# Mutating a nanobody against a bacterial MPN domain-containing protein

The target is a bacterial MPN domain-containing protein: MNNLYKKYLIRLRVVRESKSKIGQTNSPEAVVECVKKEMRNLDREYLVVVHLDNKNNVIGIEEVAKGTLNAAPICSREVFKSAVLCNAQSIILFHNHPSGDAQPSNDDVRSTKILKQAGEIMGIELMDHIIVGSDGMYLSLKGKGLI

The starting nanobody, numbered sequentially along its chain, is: QVQLQESGGGLVQAGGSLRLSCAASGNTLRNMVVGWYRQAPGKERELVASIGSSGKTNYADSVKGRFTISRDNAKNTVYLQMNSLKPEDTAVYYCAAVLFWQLGSNYNDPSYWDYWGQGTQVTVSS

A model of the two together, with the target as the first chain:
Amino acid sequence: MNNLYKKYLIRLRVVRESKSKIGQTNSPEAVVECVKKEMRNLDREYLVVVHLDNKNNVIGIEEVAKGTLNAAPICSREVFKSAVLCNAQSIILFHNHPSGDAQPSNDDVRSTKILKQAGEIMGIELMDHIIVGSDGMYLSLKGKGLI
Amino acid sequence: QVQLQESGGGLVQAGGSLRLSCAASGNTLRNMVVGWYRQAPGKERELVASIGSSGKTNYADSVKGRFTISRDNAKNTVYLQMNSLKPEDTAVYYCAAVLFWQLGSNYNDPSYWDYWGQGTQVTVSS
């Protein structure tokens, strides 16, 4: 009985905006800064997706995965399912490195290119992938020309 | 997604004023960071002013106190008021837009901006 529920349970995770610091703003500029602050100095890897509508309002923030991204490849299906459900036109992807080093691995870059291609097919643009390190260290893959 | 069109350039004598406009079509600028770049002959393109979605502004040291950037979201337009113009302000002025700053190092790098206008010439005669 319990294994059947685990097998077929659909799970969505949404950060409540009305009760969190992240939920107090709708602009991409403000939300990106808040997410960077919330993700620094975490004890493990998290994958967070910010959803935008066609007017570039933030309409959702989702924690998609926790744990080592290098050990478990990011699945495009897991990244995009909530974006489709909330009618996002674009997304911004975040993940952190508990080591504090914001440099992307080869797997980070490869996974991001796959996600970008998946987004192009689905009509949901991947705007950027931001890697968050410790104490203000971060890297934009778009900003480094890696995507 | 958004198209930008500059206007308001021209010839002006030193000490004069001009107001540049950056009008957007195709989407709203409300949630975007907008900047004004300029490029003088033989020089690299430089960011002179920017305005965030919250209305926070930044200016290059060379224009502080003389230039004012502002936005009118109802008209989907960003302005650059240029006062006390000097011959060294002579350049092509470009409007650019992006969703958020690519923080920490490269906000002056033109490659971080997603959308660009065609440019408008400003010529300041001595």

All structures here, and all verdicts on whether a mutation helps or harms binding, are computed rather than measured.

## F100Y and Y107Q

What do F100Y and Y107Q, both in CDR3, do to binding?

Predicted affinity rises. The binder's Phe100 lies against target Pro28, Glu29, Val32, Ile92 and Ile130. Tyr100 keeps these contacts and adds a hydrogen bond to target Asp128, plausibly because its hydroxyl suits an acid bordering a hydrophobic patch. Position 107 makes no lasting contact with either side chain, though its contribution is not isolated. Both mutations carry forward.

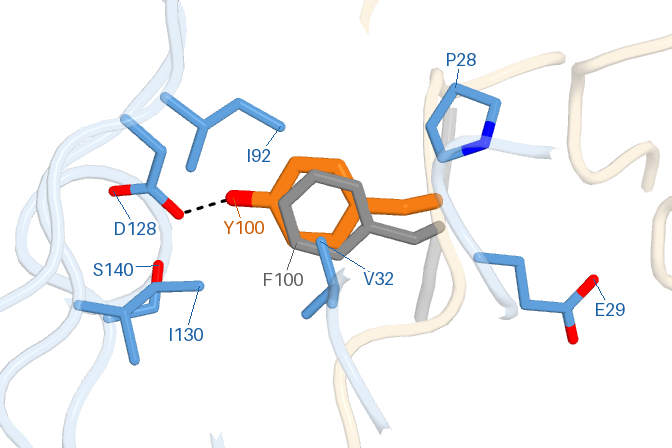
F100Y, with the old side chain gray, the new one orange, and target residues including Val32, Ile92, Asp128 and Ile130 blue. These views use one predicted model apiece and draw its polar contacts as dashes; a bond that most other predictions lack is treated as absent in the text.

## T28V and N31R

How does CDR1 respond to T28V with N31R?

Predicted binding is greatly reduced. In the running best, binder Thr28 only grazes target Lys55, but Asn31 hydrogen-bonds to target Asn57 and the backbone of Lys55 and Asn56. A long arginine probably cannot reproduce that compact network, although the variant cannot be placed reliably enough to tell.

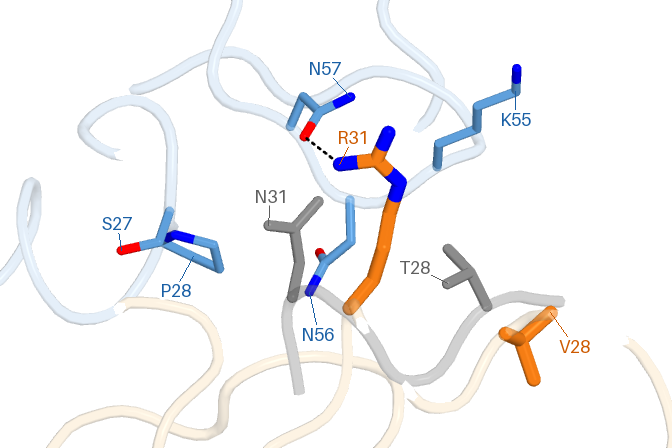
N31R and T28V beside target Pro28, Lys55, Asn56 and Asn57.

## L99Y and L103F

What happens when L99Y and L103F turn two leucines aromatic?

The variant underperforms badly in silico. Binder Leu99 ordinarily nestles among target Pro28, Asn56 and Met127, while Leu103 meets target Tyr138. Rigid rings may crowd either site, but no dependable complex emerges to show which.

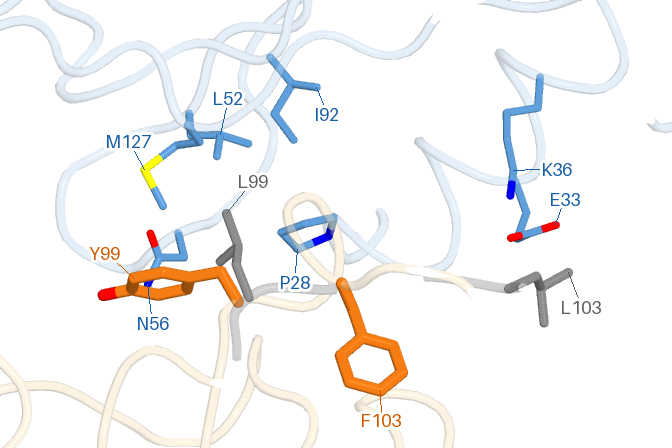
L99Y and L103F laid onto the earlier design's pose, near target Pro28, Lys36, Asn56 and Met127.

## L99Y and D114G

How does L99Y fare when paired with D114G?

The pair is computed to be strongly unfavorable, and its position on the target is uncertain. Glycine cannot form the salt bridge that binder Asp114 makes with target Lys142, so a lost charge pair may compound the replacement of Leu99.

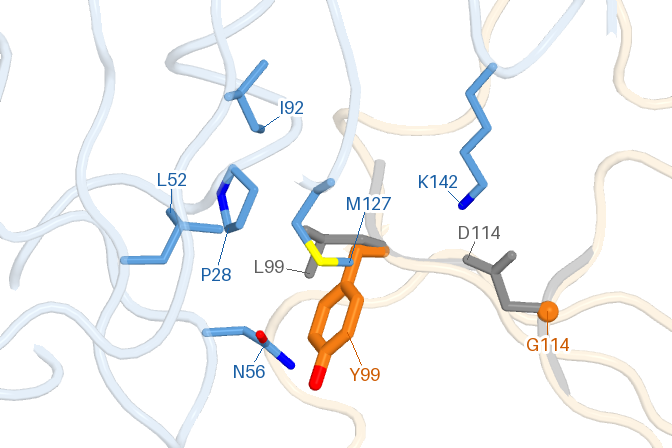
L99Y and D114G superimposed on the earlier pose, with target Pro28, Asn56, Met127 and Lys142.

## L99Y and G104L

And what if L99Y comes with G104L?

Predicted affinity falls steeply, again without a trustworthy bound structure. Binder Gly104 has no stable target contact, though leucine could restrict the loop's shape. L99Y is common to three large losses, which suggests, without proving, that tyrosine fits poorly between target Pro28, Asn56 and Met127.

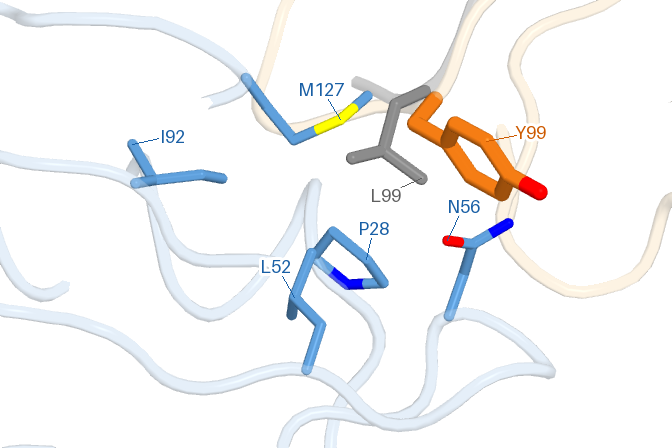
L99Y overlaid on the earlier pose, among target Pro28, Leu52, Asn56, Ile92 and Met127.

## N27D and T28Y

What follows from the neighboring mutations N27D and T28Y?

This variant is predicted to bind far more weakly. Binder Asn27 hydrogen-bonds to the backbone of target Asn54, and aspartate lacks the amide's donor group. Tyr28 also adds bulk where threonine just brushes target Lys55. Either could be responsible, as the new contacts cannot be assigned.

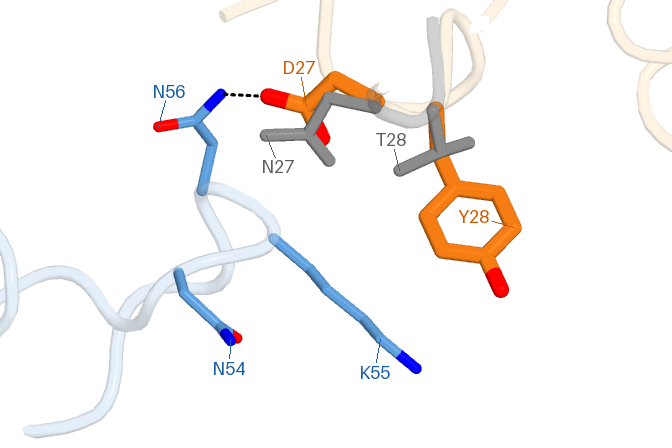
N27D and T28Y next to target Asn54, Lys55 and Asn56.

## Y100F and Q102M

How does the reversion Y100F perform alongside Q102M?

It underperforms the running best in silico. Binder Phe100 retains most of the ring's contacts but loses target Pro28 and the hydrogen bond to Asp128. Met102 settles against target Ile130, Tyr138 and Ser140, whereas Gln102 makes only glancing contacts. Together with the first variant, this suggests that the hydroxyl matters, although methionine may carry its own cost.

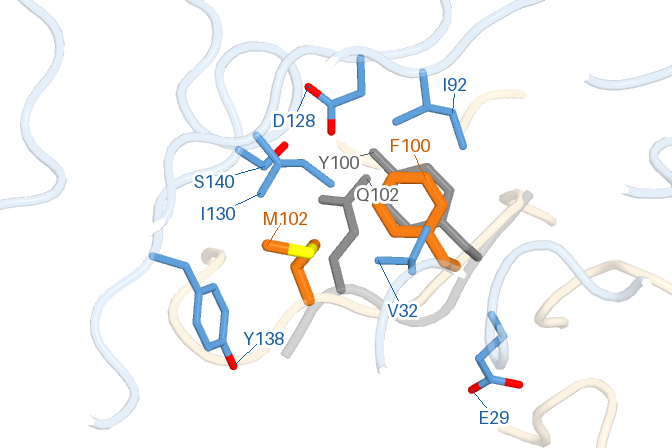
Y100F and Q102M with target Asp128, Ile130, Tyr138 and Ser140.

## S53T and L103H

What is the effect of S53T in CDR2 with L103H in CDR3?

Predicted binding is improved. Binder Thr53 preserves serine's hydrogen bonds to target Ser27 and Glu29 and, with its extra methyl group, also presses against Ser27. Position 103 trades target Tyr138 for Gly143.

Target Glu29 loses touch with binder Tyr100 but gains contact with Val33 and a backbone-to-backbone hydrogen bond with Leu99. A snugger fit may explain the gain, and both mutations join the running best.

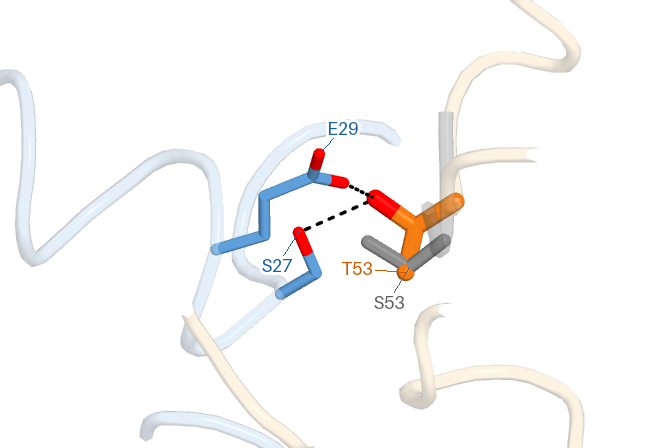
S53T beside target Ser27 and Glu29.

## V33F and S54G

How do V33F and S54G affect the design?

They are computed to be highly unfavorable, leaving the binding orientation unresolved. In the running best, binder Val33 rests on target Glu29 and Ser54 skims it. Phenylalanine may be too large for that spot, and glycine may loosen the loop beside Thr53.

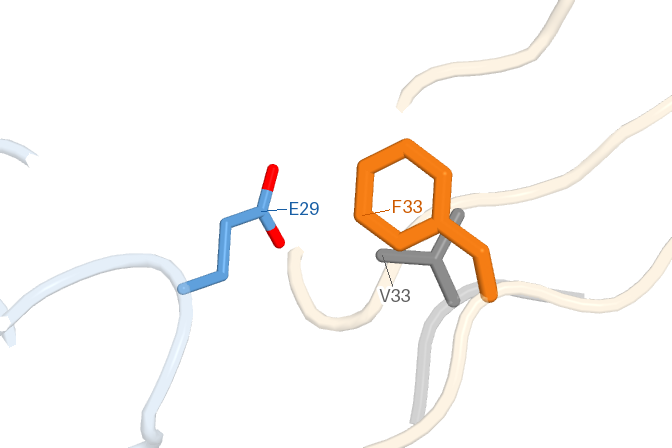
V33F next to target Glu29.

## G52Y and Y100N

What if G52Y adds one tyrosine while Y100N removes another?

Predicted affinity drops sharply, and no convincing complex forms. Binder Gly52 lies just within reach of target Glu29, where a ring may not fit. Asn100 is probably too short and polar to cover target Val32 and Ile92 while reaching Asp128, as Tyr100 does.

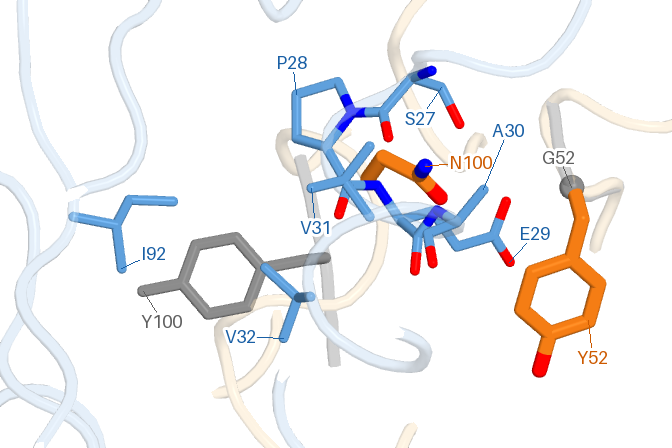
Y100N and G52Y laid onto the earlier pose, with target Ser27, Glu29, Val32 and Ile92.

## N27W and H103Y

Do N27W and H103Y raise or lower predicted affinity?

They lower it greatly. Tryptophan removes the binder amide that bonds to the backbone of target Asn54, and tyrosine enlarges the ring lying against target Gly143. Both are plausible costs, but the variant's placement is too uncertain to confirm either.

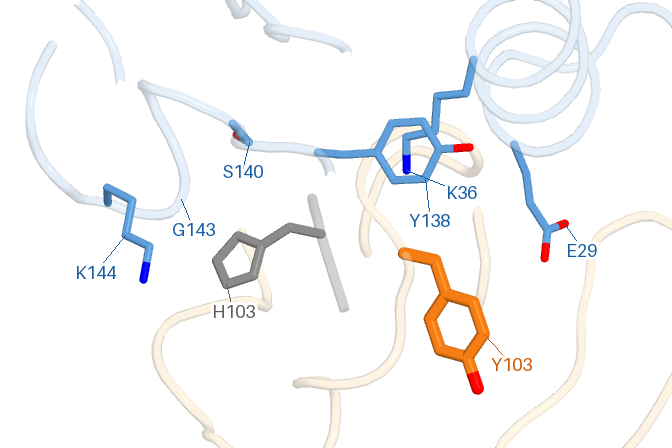
H103Y overlaid on the earlier pose, near target Tyr138, Ser140, Gly143 and Lys144.

## N31I and Y100N

What comes of combining N31I with Y100N?

The variant underperforms by a wide margin in silico and has no reliable docking geometry. An isoleucine side chain cannot make binder Asn31's hydrogen bonds to the target's Lys55–Asn57 loop, and Asn100 gives up the ring over target Val32 and Ile92. Two anchors are probably weakened at once.

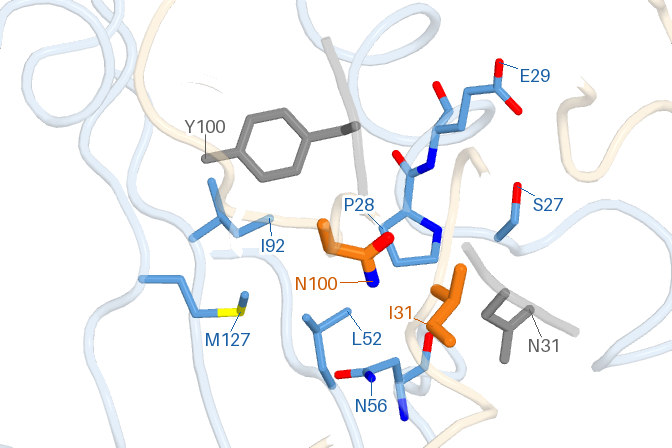
Y100N and N31I superimposed on the earlier pose, with target Pro28, Asn56, Ile92 and Met127.

## T53S and D114Y

How does a variant carrying T53S and D114Y compare?

It is predicted to bind much more weakly. Binder Ser53 keeps the hydrogen bonds to target Ser27 and Glu29 but loses threonine's close fit against Ser27. Tyr114 touches target Met127 and Lys142, at the price of the salt bridge. Binder Leu99 also loses its backbone bond to Glu29, and Gln102 withdraws from target Lys142 and Gly143. The ring seems a poor substitute for the charge, though the reversion may share the blame.

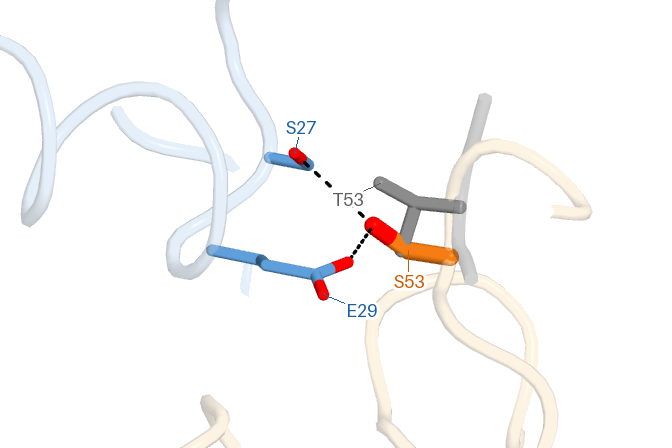
T53S with target Ser27 and Glu29.

## M32F and Q102G

What results from M32F together with Q102G?

The variant outperforms the running best in silico and replaces it. Binder Phe32 lightly brushes target Asn56, whereas methionine has no persistent contact. Gly102 gives up glutamine's contacts with target Lys142 and Gly143, and Leu99 leaves target Met127.

In return, binder Tyr100 meets target Pro28, the Trp101 backbone hydrogen-bonds to target Lys36, and His103 reaches target Leu139. Glycine may let CDR3 settle closer, although Phe32 could contribute too.

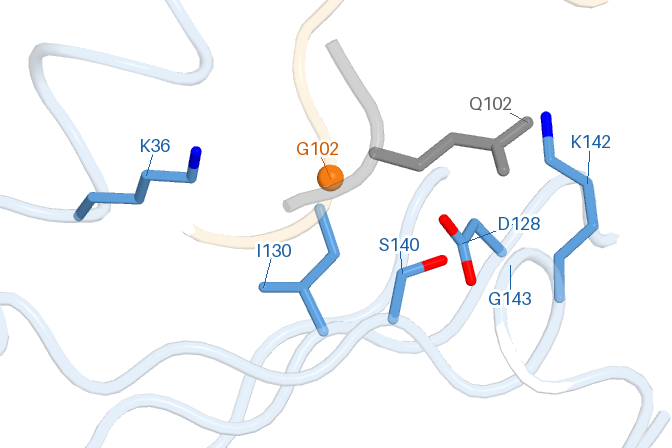
Q102G among target Lys36, Ile130, Ser140, Lys142 and Gly143.

## L99M and G102I

How does CDR3 respond to L99M and G102I?

Predicted binding is severely reduced. Binder Met99 touches target Lys142 instead of Pro28 and Asn56, and lacks leucine's backbone bond to Glu29. Ile102 contacts target Ser140 and bonds through its backbone to Lys36, but binder His103 loses its hold on Leu139 and Ser140. The loop appears to shift, sacrificing more than it gains.

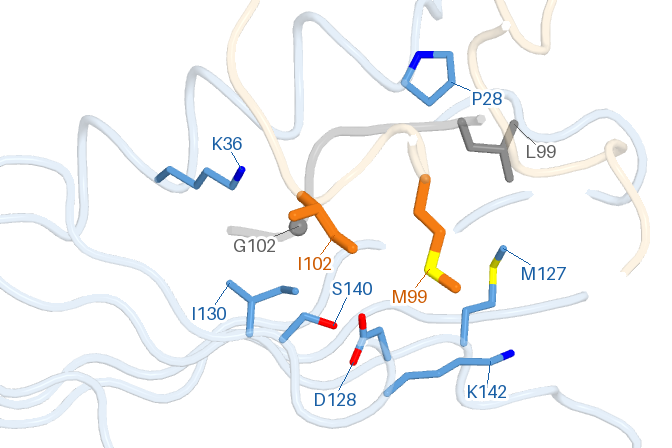
G102I and L99M with target Pro28, Lys36, Ser140 and Lys142.

## V33R and H103Y

What do V33R and H103Y do together?

Predicted affinity falls a long way. Binder Arg33 keeps valine's contact with target Glu29 and adds a salt bridge, so its contacts do not explain the loss. Tyr103 moves toward target Met137 and Tyr138, keeping Leu139 but abandoning Gly143 and histidine's hydrogen bond to the Ser140 backbone. That displacement is a likely cost, though arginine's bulk may also hurt.

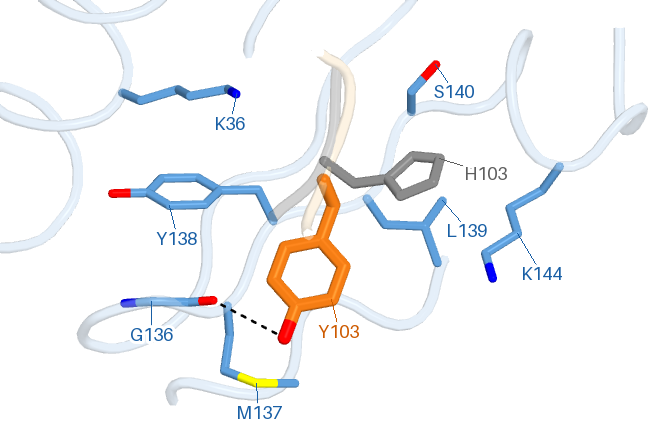
H103Y near target Met137, Tyr138, Leu139 and Ser140.

## What the predictions favor

The best design carries M32F, S53T, F100Y, Q102G, L103H and Y107Q. It has a confidently modelled interface and is predicted to bind far more tightly than the starting nanobody.

Its sequence is: QVQLQESGGGLVQAGGSLRLSCAASGNTLRNFVVGWYRQAPGKERELVASIGTSGKTNYADSVKGRFTISRDNAKNTVYLQMNSLKPEDTAVYYCAAVLYWGHGSNQNDPSYWDYWGQGTQVTVSS

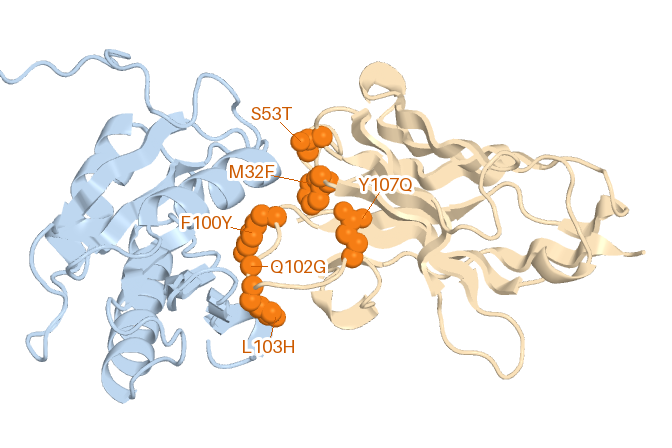
The whole final complex, with the target pale blue, the binder pale orange and side chains that differ from the start as orange spheres.

Because mutations come in pairs, the preference at each position is an inference. In CDR3, the predictions favor leucine at 99 against target Pro28 and Asn56, and tyrosine at 100, covering target Val32, Ile92 and Ile130 while hydrogen-bonding to Asp128 and Lys142. They also favor a flexible glycine at 102, histidine at 103 to engage the target's Ser140 backbone, and an acid at 114 opposite target Lys142.

In the other loops, they favor compact side chains. Binder Asn27 and Asn31 supply amides to the target's Asn54–Asn57 loop, Thr53 hydrogen-bonds to target Ser27 and Glu29, and Val33 rests against that same glutamate.

The predictions disfavor variants that put large rings at binder positions 27, 28, 33, 52 or 99, phenylalanine or tyrosine at 103, or a short polar residue at 100, as well as those that give up Asn31 or Asp114. In the models, this target rewards a close fit that preserves its hydrogen bonds and the Lys142 salt bridge.